Q: A small alanine on a target helix sits amid tryptophan, threonine, isoleucine and tyrosine side chains from a nanobody. The target is TsaB, a subunit of the tRNA threonylcarbamoyltransferase complex, from unclassified Candidatus Saccharibacteria.

Target sequence: MIVLLDTSTPVCRLFFNEDDWQYANEWEAHRELAKGLLAYLQSQLTAQGKTLKDITGLVAYRGPGSFTGLRIGISVLNSLAYAAQVPIVGETGDDWRAKGIARLARGENDEIVLPEYGGEANITTPRK

Starting nanobody: EVQLVESGGGLVQAGGSLRLSCVASGITGDLNYVAWYRQPPGNERDWVATIIGGSTYYADSVKGRFTVSRDNAKNTLYLQMNSLEPEDTATYYCWDRPTNIWGQGTLVTVSS

Predicted starting complex, target first:
């Protein structure tokens, strides 16, 4: 299954591509996001009879939104992508889920997703 | 254990149509993340179309001409190819993402 995650607000929004994704699995995470996000993901997978091993792809919302929230959510998904050897893509906009799944369908993989900080003209190239 | 077998390839005139089938065996559950790829002679394997859940996705080169579908009761993935062009000549493969299993391929040749 594909997992889609938006941590841009204090309410964590989690989606699965095999669900009716019109409705998020919402968690009022607030300051608990860093400590609880992985356990929350595992509990939602378990509720569907799944485990982390059933993940086949990841989509991260890149922003705009809470700088800290985005970094936590994206970091967790980047770590899962690496550990599970599955593709990850990052997207923005109201259609970020549809765009993300379309990119995975094409075989795209960002490998590491970065938050969108808005007006990020200063991050144009690696300095090496 | 898990096997994917393509069929329906052959020789067809430009402008013609073919329907490819990919029968999956040894899979538990539905074909929820499956794709068609193709390898033109002497070239790299290219993405053609994917089904993820209830949604379909297509490469720009085939959009509007090809239709991917599935029948989960038969564990079968289909590719309907219309308005075929010589550049569609390739070996066509099906792929199941969860198992990372490929079929053996079926050759499609489109003559002018």
């Amino acid at each position: 299954m594909i997992v889609l995650l938006d941590t841009s607000t204090p309410v964590c929004r989690l989606f699965f591509n095999e669900d009716d994704w019109q409705y998020a699995n919402e968690w009022e995470a607030h300051r608990e996001l860093a400590k609880g996000l992985l356990a929350y993901l595992q509990s939602q997978l378990t509720a569907q009879g799944k485990t982390l091993k059933d993940i086949t792809g990841l989509v991260a919302y890149r922003g705009p939104g809470s700088f800290t929230g985005l970094r936590i959510g994206i970091s967790v998904l980047n770590s899962l992508a690496y550990a599970a050897q599955v593709p990850i893509v990052g997207e923005t906009g109201d259609d970020w889920r549809a765009k993300g799944i379309a990119r995975l369908a094409r075989g795209e993989n960002d490998e590491i997703v970065l938050p969108e900080y808005g007006g990020e003209a200063n991050i144009t190239t690696p300095r090496k | 254990e898990v096997q994917l077998v393509e069929s329906g390839g052959g020789l067809v005139q430009a402008g013609g149509s073919l329907r490819l089938s990919c029968v999956a065996s040894g899979i538990t559950g539905d074909l929820n993340y499956v794709a068609w790829y193709r390898q033109p002679p002497g070239n790299e394997r290219d993405w053609v179309a994917t089904i993820i859940g209830g949604s379909t996705y297509y490469a720009d080169s085939v959009k509007g001409r090809f239709t991917v579908s599935r029948d989960n009761a038969k564990n079968t993935l289909y590719l309907q190819m219309n308005s075929l062009e010589p550049e569609d000549t390739a070996t066509y493969y099906c792929w199941d993402r969860p198992t990372n299993i490929w079929g053996q391929g079926t050759l499609v040749t489109v003559s002018s």

What holds them together?

A: Every structure and binding outcome here is a model prediction, not an experimental finding. That alanine is target Ala105. Binder Trp47 and Thr50 hydrogen-bond to its backbone, while Ile52 and Tyr57 rest against it. Numbering is sequential, without an antibody scheme. Substitutions are always in the binder and go into the working design, the best so far.

Q: What happens to binding with Tyr33 to Asn, Thr50 to Gly, Ile52 to Met and Arg97 to Gly?

A: Predicted binding gets much weaker. Tyr33, in CDR1, lies against target Ile2 and Thr56, so shrinking it may hurt, but there is no reliable pose and no way to separate the four substitutions.

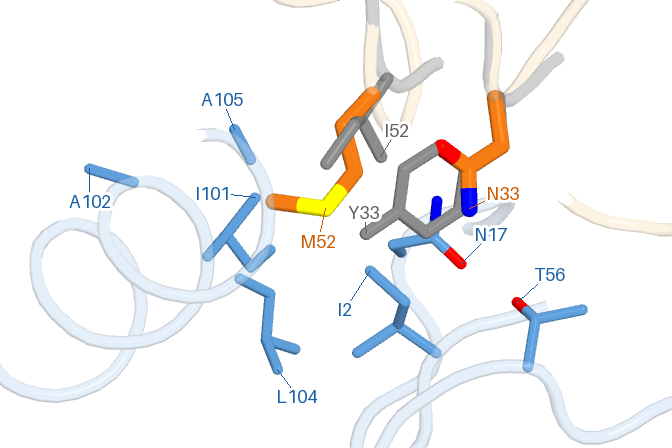
Ile52 to Met and Tyr33 to Asn, with old side chains gray, new ones orange, and target residues, including Ile2, Thr56 and Ala105, blue. Dashes in these pictures mark polar contacts in a single prediction; only those that persist from model to model count as bonds in the text.

Q: Do Ile52 to Thr and Tyr57 to Val make it bind better?

A: No, it is predicted to bind worse. These CDR2 residues together cover target Ile2, Ile101, Ala102 and Ala105. Smaller replacements probably cover less of that nonpolar surface, though their placement is uncertain.

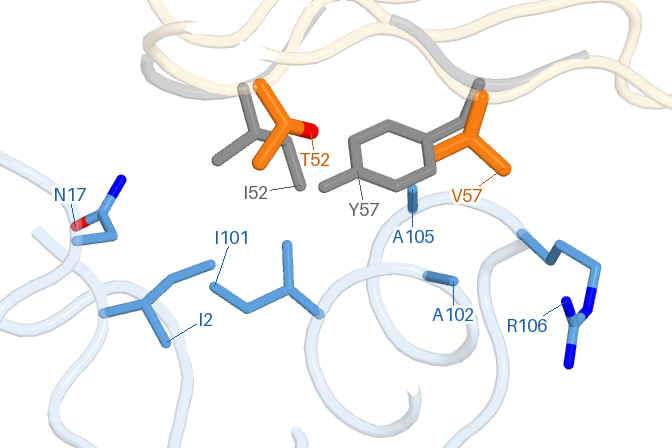
Ile52 to Thr and Tyr57 to Val, near target Ile2, Ile101 and Ala105.

Q: I need at least a match for the working design. Do Tyr33 to Asn, Tyr57 to Phe, Arg97 to Tyr and Pro98 to Phe deliver?

A: No, the prediction falls far short. Tyr33's hydrogen bond to the target Leu104 backbone and Pro98's contact with target Thr56 are at stake, but without a dependable pose the cause stays open.

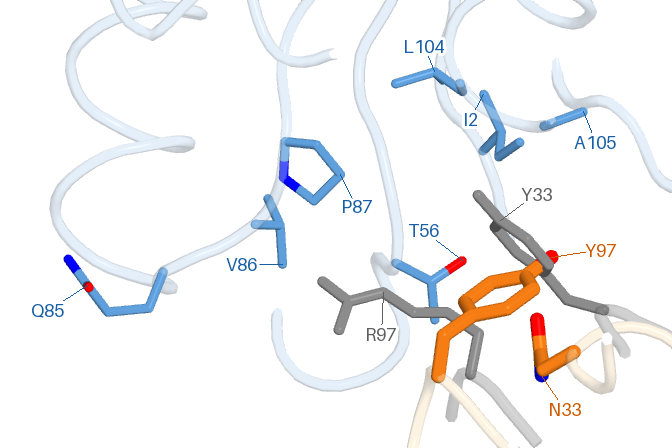
Arg97 to Tyr and Tyr33 to Asn, near target Thr56, Pro87 and Leu104.

Q: What happens with Arg97 to Glu alone?

A: Modelled binding weakens. Arg97, in CDR3, only grazes target Thr56, Gln85, Val86 and Pro87, which explains little. The variant cannot be placed reliably; reversed charge or shorter reach may matter.

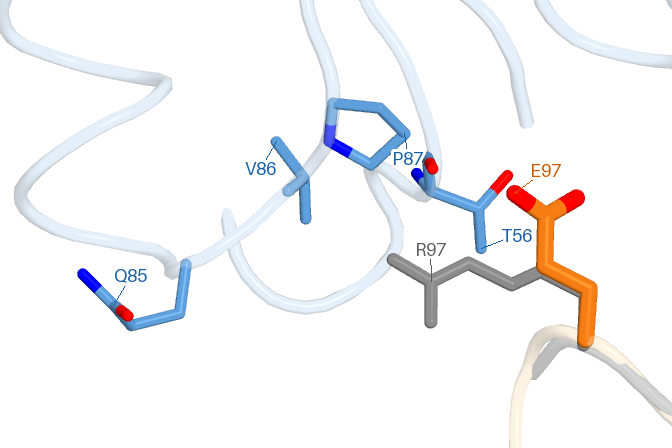
Arg97 to Glu, near target Gln85, Val86 and Pro87.

Q: Do Asn32 to Arg and Ile52 to Asn help?

A: No, expected binding drops. Asn32 merely brushes target Glu18, while Ile52 leans on target Ile2 and Ala105. Asparagine may give up that packing without compensation, though the new geometry is unsettled.

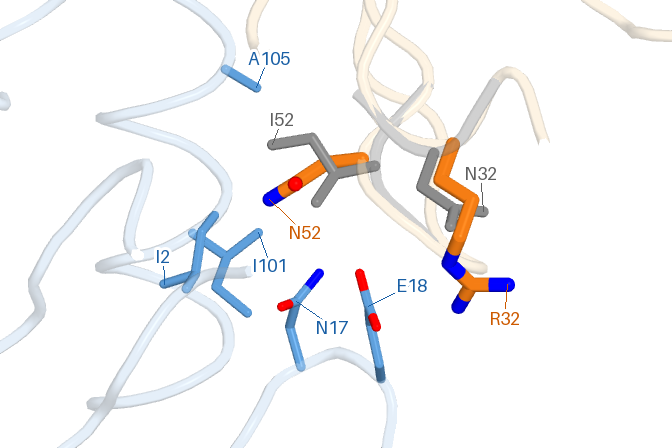
Ile52 to Asn and Asn32 to Arg, near target Ile2, Glu18 and Ala105.

Q: Does Tyr57 to His keep up with the working design?

A: No, it is predicted to fall far behind. Tyrosine lies across target Ile101, Ala102 and Ala105. No trustworthy pose emerges, but a smaller, more polar ring plausibly suits that helix face poorly.

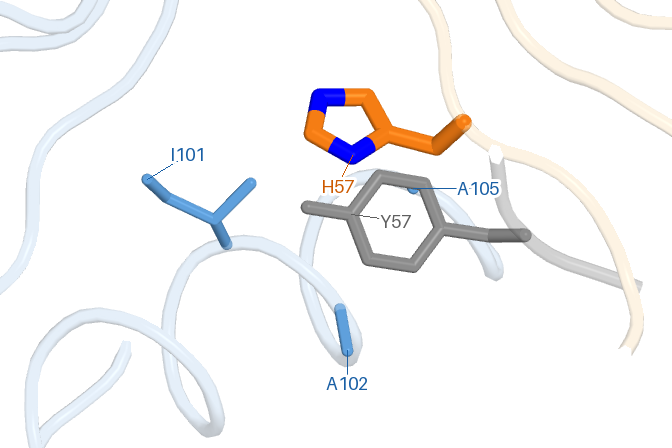
Tyr57 to His, near target Ile101, Ala102 and Ala105.

Q: What if we go with Tyr33 to Trp, Ile52 to Glu, Gly54 to Arg and Ser55 to Val?

A: Predicted binding improves greatly, and this becomes the working design. Trp33 keeps contact with target Ile2 and Thr56, and packs against Leu104 instead of hydrogen-bonding to it. Glu52 hydrogen-bonds to target Asn17, Thr56 and the Met1 backbone, which isoleucine's side chain cannot do, despite the like charge of target Glu18 nearby.

Positions 54 and 55, previously without steady contact, now meet that Glu18, with Arg54 forming a salt bridge and a backbone hydrogen bond. Binder Tyr57 also gains a hydrogen bond to target Asn17, and binder Arg97 bonds to the target backbone at Leu104 and Gly107. No single substitution can take the credit.

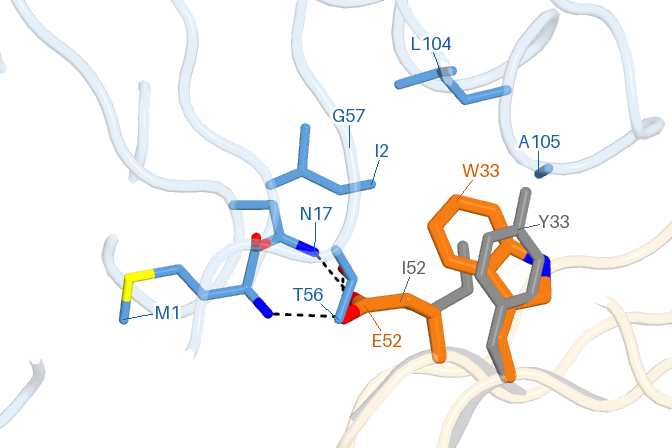
Ile52 to Glu and Tyr33 to Trp, near target Met1, Ile2, Asn17, Thr56 and Leu104.

Q: Does Arg54 to His improve on that?

A: No, computed binding is worse. Histidine hardly reaches target Glu18, losing the salt bridge, hydrogen bond and packing. That looser contact probably outweighs Trp33's new contact with target Pro87.

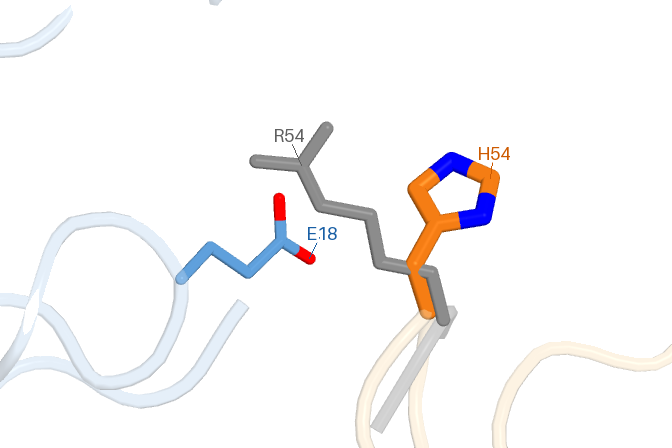
Arg54 to His, near target Glu18.

Q: Do Thr50 to Trp, Glu52 to Tyr, Arg54 to Tyr and Val55 to Gly clear the bar?

A: No, they miss it widely in the prediction. The original residues hold target Ala105, Asn17 and Glu18, among others. Bulky rings might crowd these contacts, but no firm pose confirms it.

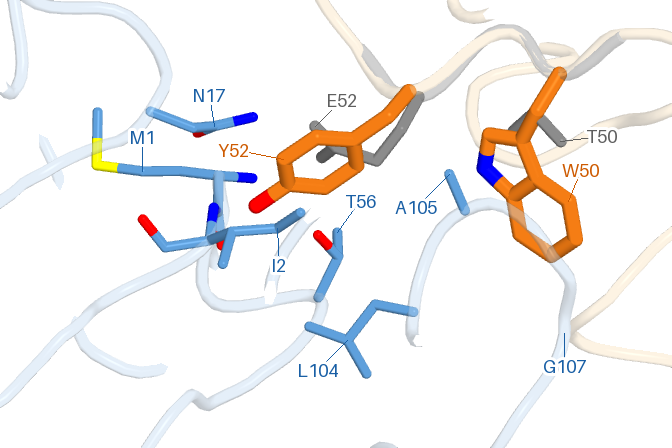
Glu52 to Tyr and Thr50 to Trp, near target Met1, Asn17 and Ala105.

Q: What do Tyr57 to Asn and Arg97 to Phe do?

A: Binding is expected to weaken sharply. Arg97 now hydrogen-bonds to the target backbone at Leu104, Gly107 and Glu108, which a phenyl ring cannot do, and Asn57 lacks tyrosine's packing surface. Either could matter, and the pose is uncertain.

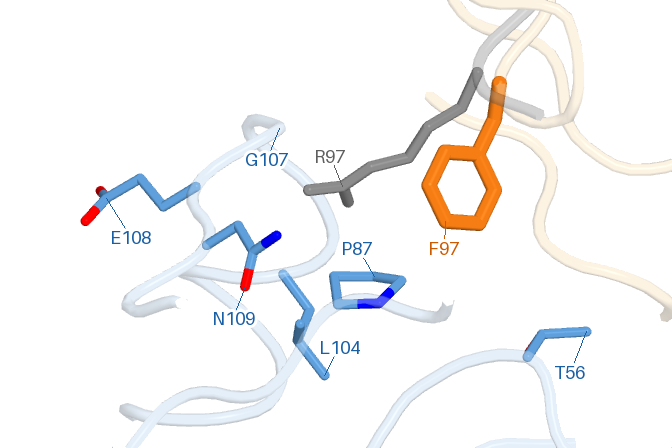
Arg97 to Phe, near target Pro87, Leu104, Gly107 and Glu108.

Q: Is binding better with Asn32 to Ile and Arg54 to Pro?

A: Yes, predicted binding goes up, and both carry forward. Ile32 lightly touches target Thr56, where asparagine has no steady contact. Pro54 still rests on target Glu18, without the salt bridge or hydrogen bond. The contacts don't explain the gain; proline may stiffen the loop.

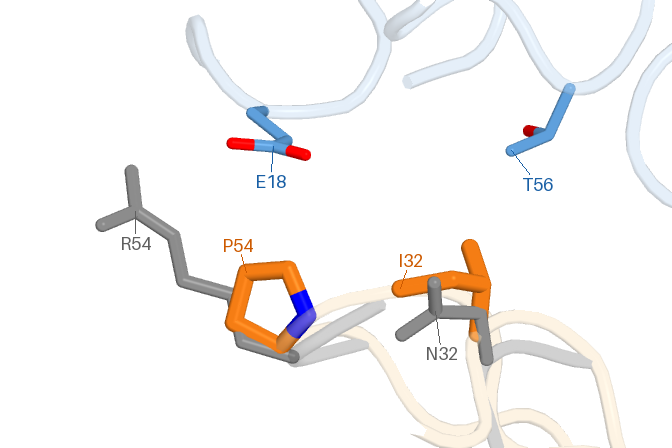
Arg54 to Pro and Asn32 to Ile, near target Glu18 and Thr56.

Q: Does a design with Trp33 to Ile, Thr50 to Ser, Glu52 to Asp and Arg97 to Leu measure up?

A: No, its modelled binding is far weaker. Each substitution shrinks a side chain that engages the target. Lost reach and hydrogen bonds are plausible causes, although the design has no convincing pose.

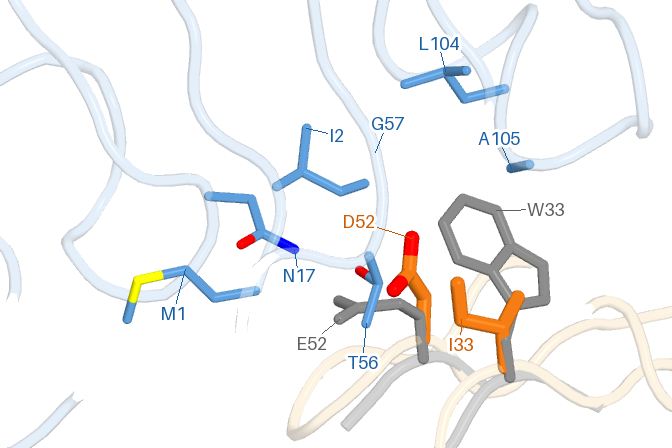
Glu52 to Asp and Trp33 to Ile, near target Ile2, Asn17 and Thr56.

Q: What happens with Asn100 to Asp?

A: Predicted binding improves, so Asp100 joins the working design. Neither residue at this CDR3 position touches the target steadily, so the contacts offer no explanation.

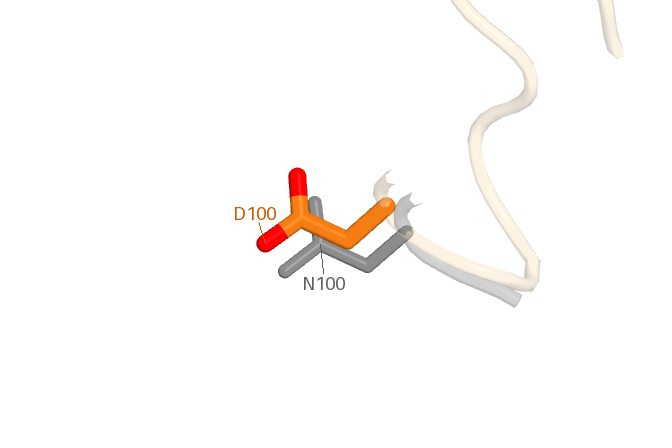
Asn100 to Asp, with no target residue close enough to draw.

Q: Does Tyr57 to Leu strengthen binding?

A: No, it is predicted to bind far worse. Tyrosine hydrogen-bonds to target Asn17 while covering Ile101 and Ala105. Leucine's placement is unclear, but being nonpolar is apparently not enough.

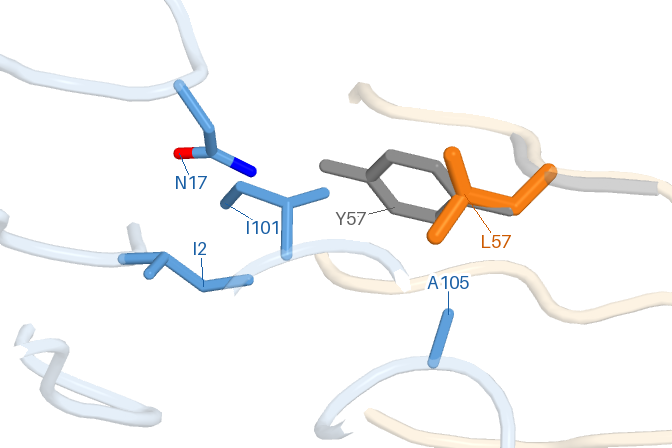
Tyr57 to Leu, near target Asn17, Ile101 and Ala105.

Q: Is Tyr57 to Gln at least as good as the working design?

A: No, computed binding falls far short, again without a reliable pose. Glutamine can form hydrogen bonds, but probably cannot replace the ring against target Ile101 and Ala105.

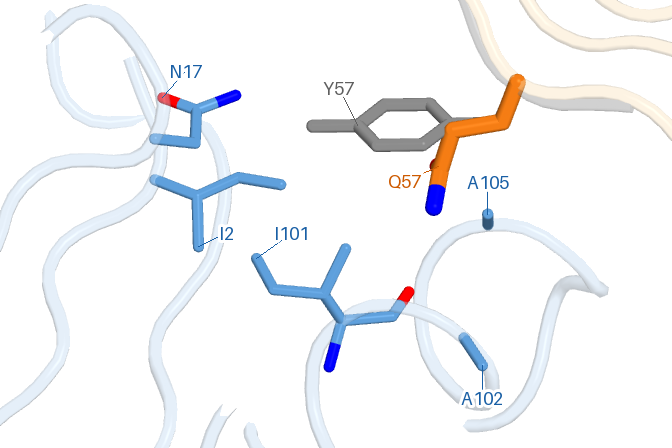
Tyr57 to Gln, near target Asn17, Ile101 and Ala105.

Q: What comes of Trp33 to Asp, Glu52 to Lys, Pro54 to Val and Arg97 to Lys?

A: Expected binding gets much weaker. A charge replaces the ring against target Ile2 and Leu104, and lysine cannot accept hydrogen bonds as Glu52 does. Both are suspects, but the arrangement is unresolved.

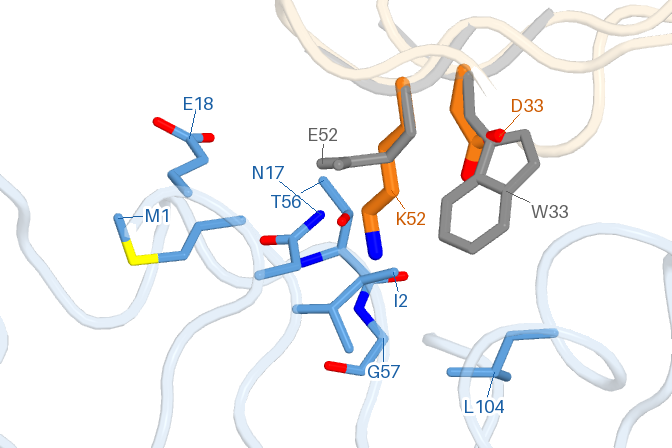
Glu52 to Lys and Trp33 to Asp, near target Ile2, Asn17 and Leu104.

Q: Do Pro54 to His and Val55 to Tyr make a better binder?

A: No, the prediction is far worse. Tyr55 packs against target Asn17 and Glu18, which valine only skims, and hydrogen-bonds to their backbones. However, His54 loses steady contact and Tyr57 loses its bond to target Asn17, so the new contacts may displace more useful ones.

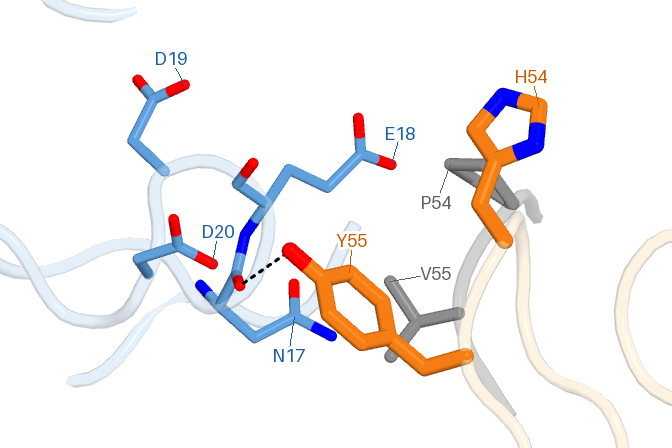
Val55 to Tyr and Pro54 to His, near target Asn17 and Glu18.

Q: Does Trp33 to Phe clear the bar?

A: Yes, predicted binding roughly matches, though the working design keeps Trp33. Phenylalanine retains target Thr56 but loses Ile2 and Leu104, while binder Glu52 gains contact with target Met1. A smaller ring seems sufficient.

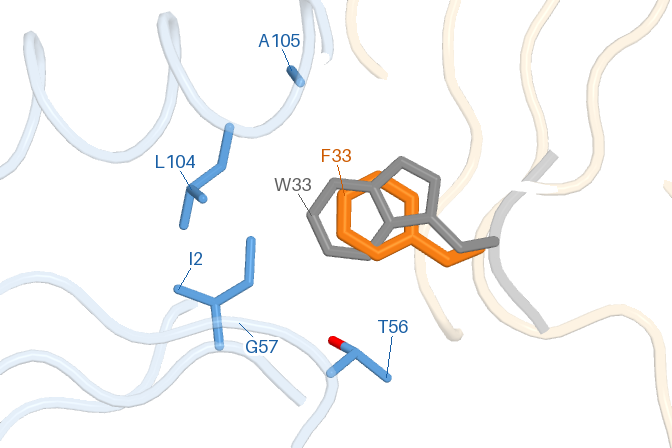
Trp33 to Phe, near target Ile2, Thr56 and Leu104.

Q: What happens with Trp33 to Tyr, Glu52 to Ile, Val55 to Ser and Pro98 to Arg?

A: Modelled binding drops steeply. Isoleucine cannot keep Glu52's hydrogen bonds, and Arg98 adds charge where proline has no steady contact. With an uncertain pose, the substitutions' shares are unknown.

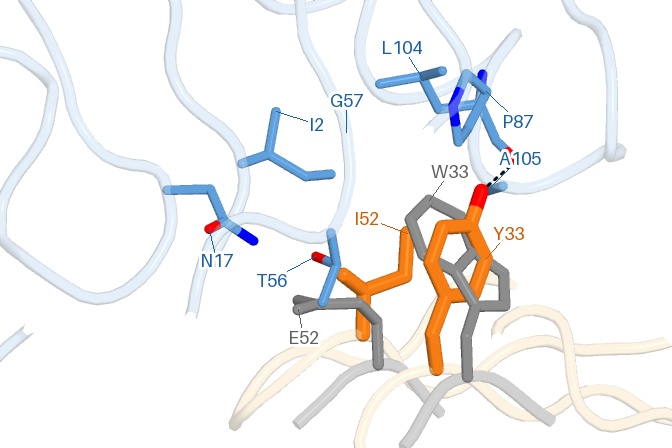
Glu52 to Ile and Trp33 to Tyr, near target Ile2, Asn17 and Thr56.

Q: Which design comes out best?

A: The one carrying Ile32, Trp33, Glu52, Pro54, Val55 and Asp100. It has a confidently modelled interface and is predicted to bind far better than the start.

Its sequence: EVQLVESGGGLVQAGGSLRLSCVASGITGDLIWVAWYRQPPGNERDWVATIEGPVTYYADSVKGRFTVSRDNAKNTLYLQMNSLEPEDTATYYCWDRPTDIWGQGTLVTVSS

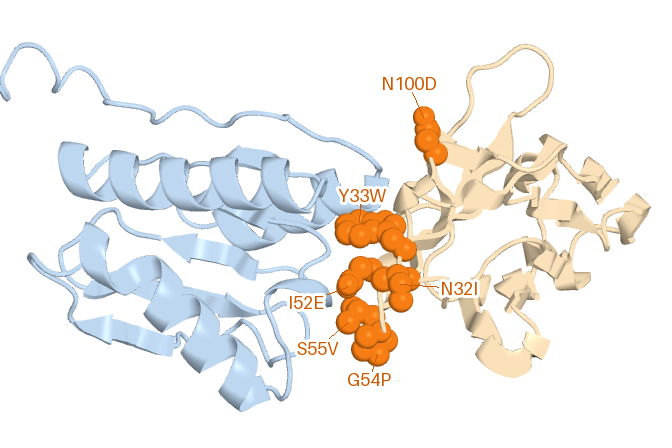
The whole final complex, target pale blue and binder pale orange, with side chains that differ from the start as orange spheres.

Q: So what does this target want from a binder?

A: The predictions favor aromatic packing combined with hydrogen bonds to exposed target backbone. Binder Tyr57 covers the helix while reaching target Asn17, and position 33 takes tryptophan or phenylalanine against target Thr56. Binder Glu52, never tested alone, links target Met1, Asn17 and Thr56. Binder Arg97 grips the backbone around the helix end, alongside Tyr37, Trp47 and Thr50, while Trp95 rests on target Gly107. Position 54 seems to need contact with target Glu18, though not necessarily a salt bridge.

They argue against histidine, leucine or glutamine at 57, histidine at 54 and glutamate at 97, and against replacing several of these anchoring side chains at once.